The target was a bacterial DUF6429 domain-containing protein, or possibly one domain of it: MEEKIKELTLLLMYLTSFTERGYDVKKAWKGYDFDIMNNLDEQGFINSGRNRNKSVVITEDGEKYAEELIKKYGVEQ

The starting binder was an antibody Fv: VH: EVQLVESGGGLVQPGGSLRLSCAASGFELEYFSLNWVRQAPGKGLEWVSWINDNGKKMYYADSVKGRFTISRDNAKNSLSLQMNSLRDEDTAVYYCARGFGSAYSKSRNVWGQGTTVTVSS VL: DIQMTQSPSSVSASVGDRVTITCRASQGIDNWLAWYQQKPGKAPKFLIYAASSLASGVPSRFSGSGSGTDFTLTISSLQPEDFATYYCLQYYSHPLTFGGGTKVEIK

In silico complex, binder last:
């Protein structure tokens, strides 16, 4: 269950990700469970960056894992 | 403008060492995985090495494993490739590149212009 | 490691011709395949990602297809600027691997 919640959190972050003007990265808002966000950061799937940012960057590894999760959970697009 | 510029190529004898650098401008390197790719004269492209955004994960082609070390300095916005125990077959143009791992980025893949390494007696 | 077999190694064609280039992966790579164009003395230019998606600024005469192990790049009507060498790249897993290249030459 814990692993499934972490996977779904990353997947949701990816599916709702956005690009800021002038930046060539996918970002997601902070606001998910703090321990899950820290775990995703430790695994290299997100990059929290500077202090005071309200968003994180979804890394190349994070995007790849999220694409695998799209298939695992049957999210077609 | 987003750019990658390689430097540090040159002529070196077999068994020698060389350090390549790649300077990034127009974007923050710290958010991107980075690659070295090489091309021997008259040959195709060969992936050499990859490093993730924070430098904690690295992969190498079998042909260079144990001899080459990829590293990054995010504060200086730079990537490096330390090449030791060089061989004739390492002669190539070396490119740095970003963005190979993105499934959905129309514009994330960026290449430098390359730097030439010649390993010759 | 995933081997990428690209064919043909070269093709001679005229302006206006339809050109088809194939890549075959030694195992399933889903749609994690890119295509690059390279002219002599230049860095490779990004054409196609995710097997079929056009990179920014790439003319619509380029198209990609395939999933799993078999992939194609098609140039529907060859233009003078399209004479180049084309490479596929799998980015499904490390080590990343390129195909051997296909040189498109003027007939």

The site was largely acidic, with Glu60, Asp61, Glu63 and Glu67 in helical structure alongside Lys64 and Lys71. Asp24, Val25, Asn47 and Thr59 lay in loops, and Val57 on a strand. Binder residues carry H: or L: for the heavy or light chain and are numbered sequentially along each, while target residues have no prefix. All structures and outcomes came from comparing predicted complexes, and none was measured.

The first round put L:W32Y into CDR-L1, which loosened predicted binding. L:Trp32 had rested against Lys64 and Glu67, but the tyrosine variant could not be placed reliably on the target. The smaller ring may have covered the aliphatic stems of those side chains less well. The starting design was retained.

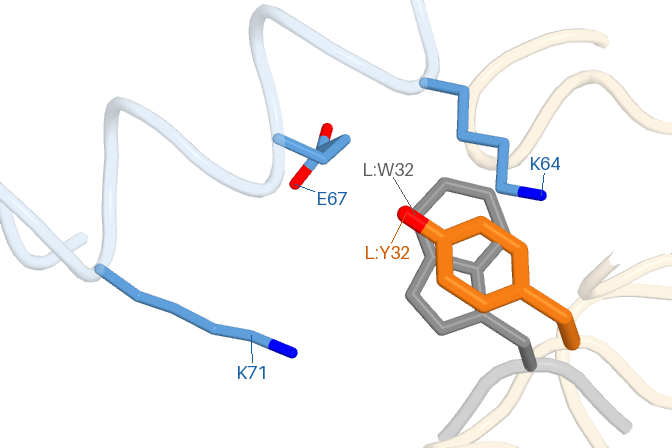
L:W32Y is shown near Lys64, Glu67 and Lys71, with the old side chain gray, the new one orange and target residues blue. The close-ups each come from a single predicted structure, whose polar contacts are dashed; a bond that most other predictions lack is treated as absent in the text.

The second round tried H:G101H with L:Y92H, and modelled binding rose. In CDR-H3, H:Gly101 had only grazed Glu60, whereas histidine packed against it and hydrogen-bonded to Asp61. In CDR-L3, L:His92 kept the backbone hydrogen bond to Lys64. Elsewhere, H:Tyr104 exchanged Glu67 for Lys26, and H:Lys57 lost its salt bridge to Asp61. Filling the space beside Glu60 was a plausible source of the gain, although neither swap was tested alone. Both were carried forward.

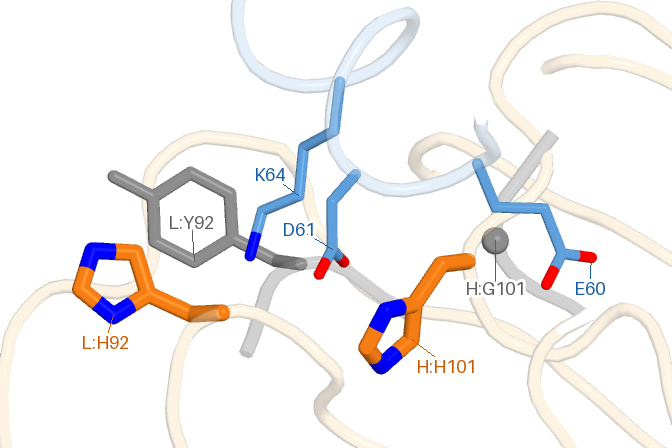
H:G101H and L:Y92H are shown with Glu60, Asp61 and Lys64.

H:F100W, in CDR-H3, appeared severely detrimental to predicted binding. H:Phe100 had made only glancing contact with Glu60, and the variant gave no dependable complex, so contacts could not explain the loss. The larger indole may have disturbed the loop's shape. Phenylalanine stayed.

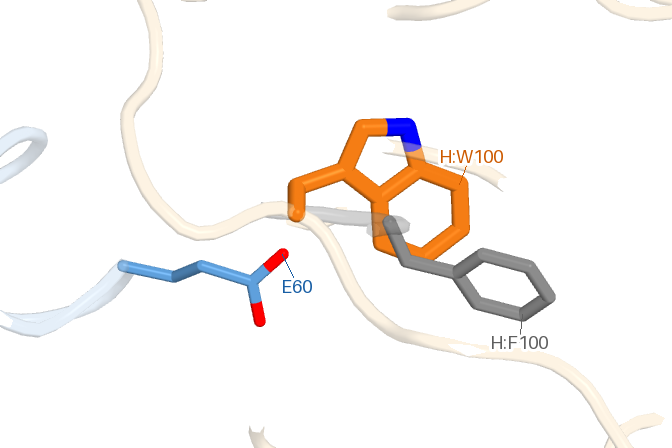
H:F100W is shown beside Glu60, with the variant laid onto the earlier design's pose.

Built into the best design so far, H:S33K and L:W32H greatly weakened computed binding. H:Ser33 in CDR-H1 had hydrogen-bonded to Glu60, while L:Trp32 had spanned Lys64, Glu67 and Glu68. The variant's placement was uncertain. Lysine may have been too long for the serine's space despite its complementary charge, and histidine offered less packing surface than tryptophan. The two effects could not be separated, and both swaps were dropped.

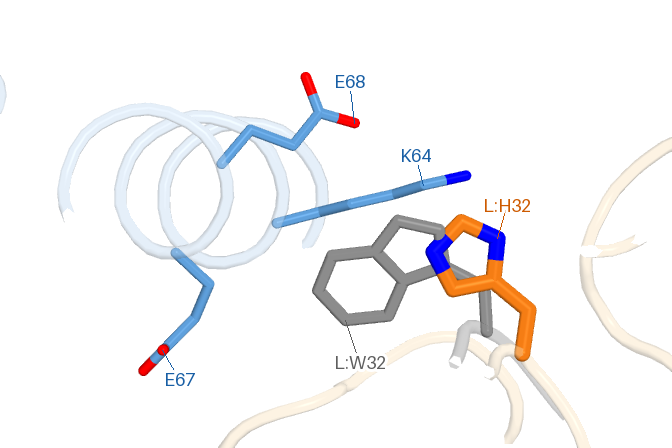
L:W32H is shown with Lys64, Glu67 and Glu68.

The next round tried H:K57Y in CDR-H2, and binding fell in the model. H:Lys57 had donated a hydrogen bond to the backbone of Gln43. Tyrosine leaned against that residue instead, and H:Asp53 gained packing on Thr59. The added contact apparently did not repay the loss of the bond, or of a positive charge near an acidic surface, so lysine was kept.

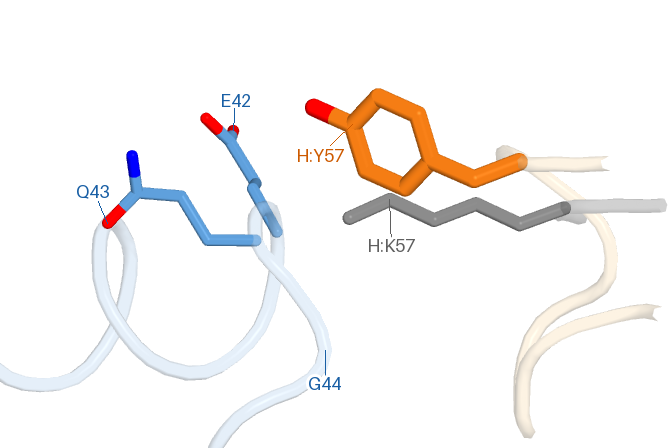
H:K57Y is shown with Glu42, Gln43 and Gly44.

H:K57V, at the same position, looked harmful to predicted binding. Valine made no lasting contact with the target, and H:Tyr104 came away from Lys26. Together with the tyrosine result, this suggested that a long side chain with a charged tip suited the position better than a ring or a short hydrocarbon. The swap was set aside.

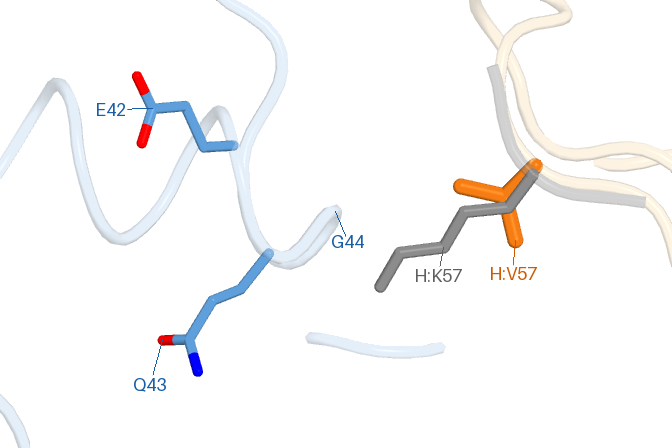
H:K57V is shown with Glu42, Gln43 and Gly44.

Introduced together into CDR-H3, H:S102N and H:A103Y sharply loosened modelled binding. H:Ser102 had lightly brushed Glu60 and Glu63, and H:Ala103 had just reached Tyr14, Glu63 and Glu67. No trustworthy arrangement emerged for the variant. This stretch may have run too close to the target to accept more bulk, though either swap could have been responsible. Neither was kept.

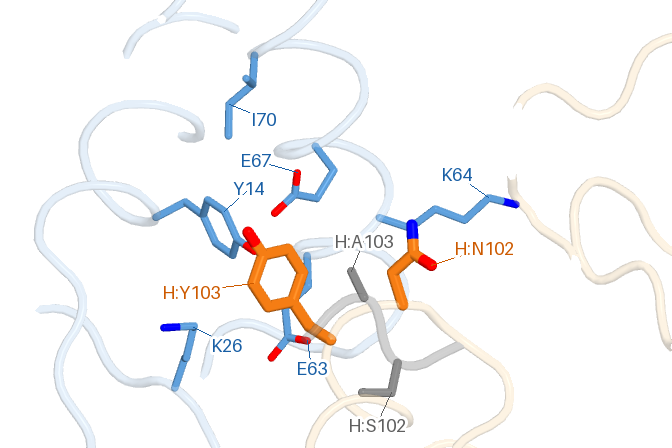
H:S102N and H:A103Y are shown with Tyr14, Lys26, Glu63, Lys64, Glu67 and Ile70, the variant laid onto the earlier design's pose.

With H:R98K at the base of CDR-H3, computed binding dropped. H:Arg98 had formed a salt bridge with Asp24, but lysine found no steady partner on the target. H:Arg108 also lost its packing on Asp24 and its bond to that residue's backbone, and H:His101 lost its bond to Asp61, while H:Ser107 gained packing on Asp24. Charge alone seemed insufficient, perhaps because arginine's longer reach and broad guanidinium group helped position the loop. Arginine remained.

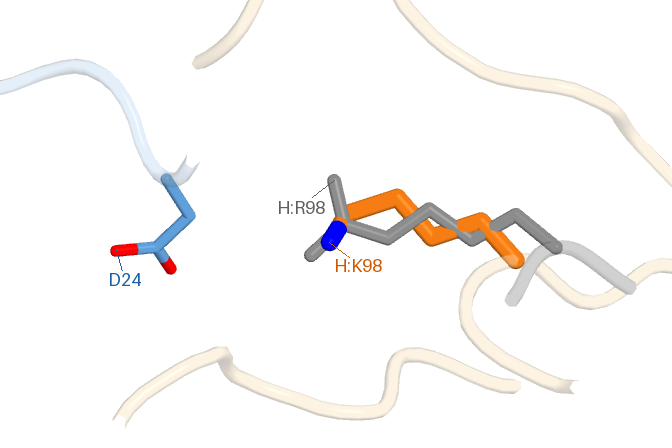
H:R98K is shown beside Asp24.

H:Y104W, further along CDR-H3, appeared beneficial to predicted binding. Where tyrosine had packed only against Lys26, tryptophan also lay against Asp24, Val25 and Glu63 and hydrogen-bonded to Glu63. The indole probably suited this spot by combining a broad face with a donor for the carboxylate. H:Arg108 gained packing on Glu60, although the salt bridges from H:Glu30 to Arg50 and from H:Arg98 to Asp24 disappeared. The latter bridge was thus apparently dispensable in this setting. This became the best design so far.

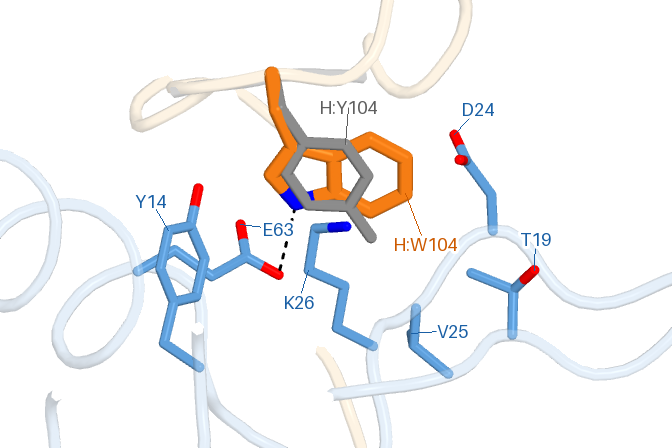
H:Y104W is shown with Tyr14, Thr19, Asp24, Val25, Lys26 and Glu63.

Placed in CDR-H2 of that design, H:D53F weakened expected binding. H:Asp53 had touched and hydrogen-bonded to Asn47. Phenylalanine spread over Gly44, Asn47 and Thr59, and H:Tyr31 picked up Tyr23 and Val25, but the bond to Asn47 was gone, as was the one from H:Ser33 to Glu60. Extra packing seemed a poor exchange for those polar contacts, and the swap was not retained.

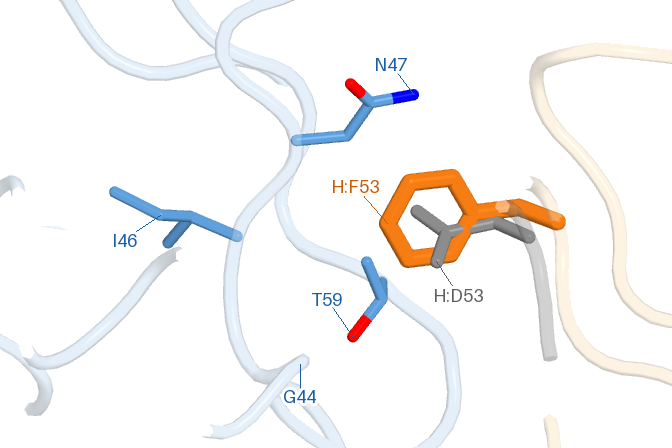
H:D53F is shown with Gly44, Ile46, Asn47 and Thr59.

Another round paired H:S105L with H:R108F in CDR-H3, and modelled binding fell steeply. H:Ser105 had hydrogen-bonded to Asp24. H:Arg108 had held the same residue through hydrogen bonds and packing, while touching Glu60 and forming a salt bridge with Glu63. The variant had no reliable position on the target. Hydrophobic side chains presumably left these carboxylates without partners, though each swap's share was unknown. Both were discarded.

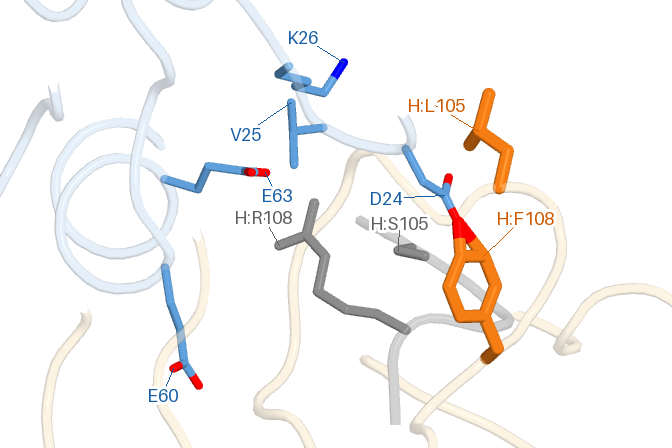
H:S105L and H:R108F are shown with Asp24, Val25, Lys26, Glu60 and Glu63.

H:H101L, also in CDR-H3, looked favorable for computed binding. Leucine gave up the histidine's bond to Asp61, kept the packing on Glu60 and bonded to Glu60 through its own backbone. The backbones of H:Phe100 and H:Ser102 did likewise, and H:Trp50 settled against Asp61. In exchange, H:Ala103 and H:Trp104 stopped packing on Glu63, and H:Ser105 lost its bond to Asp24. Leucine may have let the loop wrap its main-chain amides around the Glu60 carboxylate. It was carried forward.

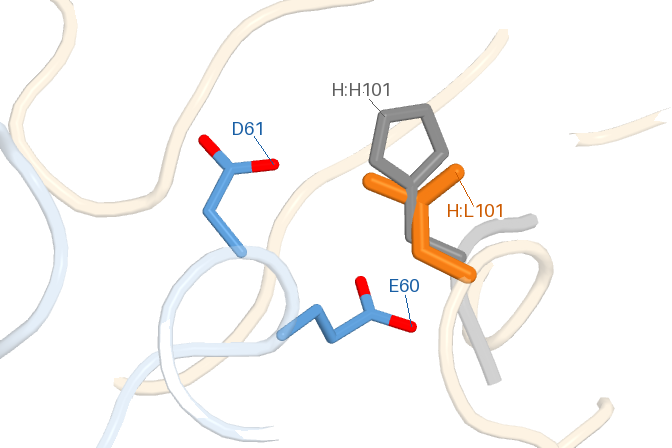
H:H101L is shown with Glu60 and Asp61.

Added to the best design so far, L:H92W in CDR-L3 loosened predicted binding by a wide margin. The backbone bond to Lys64 persisted, as it had with tyrosine and histidine. The losses lay in CDR-H3, where H:Ser102 gave up its backbone bond to Glu60 and its packing on Glu63, and H:Ser107 its bond to Asp24. The bulky ring may have shifted how the whole Fv sat. Histidine stayed.

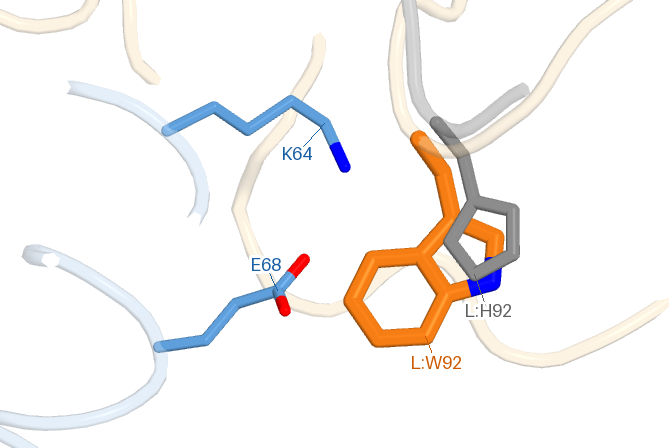
L:H92W is shown with Lys64 and Glu68.

When H:D53T was tried in CDR-H2, binding held about steady in the model. Threonine left Asn47, bonded to the backbone of Gly44, packed on Thr59 and Asp61, and bonded to Asp61 through its own backbone. H:Tyr31 gained packing on Val25 and a backbone-to-backbone bond with Glu60, and H:Phe32 met Glu60, while H:Trp50 left Asp61. The new contacts apparently only balanced those surrendered, and the swap was not adopted.

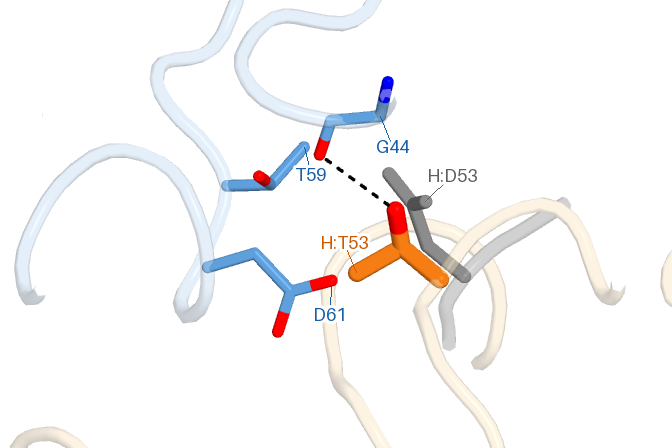
H:D53T is shown with Gly44, Thr59 and Asp61, the old binder laid onto the new pose.

H:D53S, at the same position, appeared to benefit predicted binding. Serine also traded Asn47 for Gly44, Thr59 and Asp61, with the same gains in CDR-H1, but added a side-chain hydrogen bond to Asp61. H:Phe32 left Val25, H:Trp50 left Asp61, and H:Ser102 lost its bond to Glu63. Removing a negative charge could hardly be the whole explanation, since phenylalanine and threonine had done that too. More likely, a hydroxyl without threonine's methyl group could turn toward Asp61. The swap was kept.

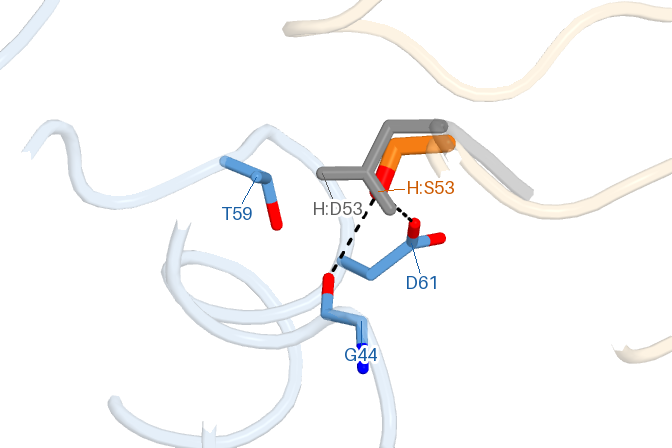
H:D53S is shown with Gly44, Thr59 and Asp61, the old binder laid onto the new pose.

The best design overall carried H:D53S, H:G101L, H:Y104W and L:Y92H, had a confidently modelled interface, and was predicted to bind far better than the start: VH: EVQLVESGGGLVQPGGSLRLSCAASGFELEYFSLNWVRQAPGKGLEWVSWINSNGKKMYYADSVKGRFTISRDNAKNSLSLQMNSLRDEDTAVYYCARGFLSAWSKSRNVWGQGTTVTVSS VL: DIQMTQSPSSVSASVGDRVTITCRASQGIDNWLAWYQQKPGKAPKFLIYAASSLASGVPSRFSGSGSGTDFTLTISSLQPEDFATYYCLQYHSHPLTFGGGTKVEIK

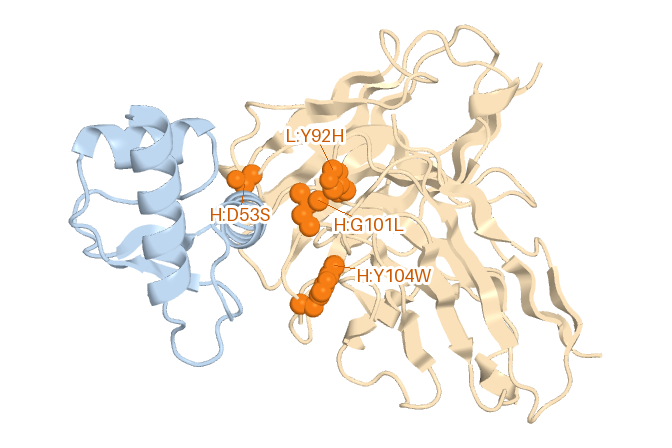
The whole final complex is shown with the target pale blue, the binder pale orange and the side chains that differ from the start as orange spheres.

Overall, the predictions favored a binder that surrounded Glu60 with hydrogen bonds, from the backbones of H:Tyr31, H:Ser33 and H:Gly99 through H:Ser102 and from the hydroxyls of those serines, with H:Leu101 packed alongside. They preferred a small hydroxyl at H:53 for Gly44 and Asp61. H:Ser105 and H:Arg108 supplied polar partners for Asp24, with the arginine also pairing with Glu63, and a broad indole at L:32 covered Lys64, Glu67, Glu68 and Lys71. H:Lys57, H:Arg98 and H:Trp104 outranked their alternatives when tested, although none held a steady target contact in the final model. The predictions disfavored large rings at H:53, tryptophan at H:100 or L:92, and a smaller ring at L:32. On the weaker evidence of paired swaps, they also argued against lysine at H:33, added bulk at H:102 and H:103, and hydrophobic replacements for the residues facing Asp24.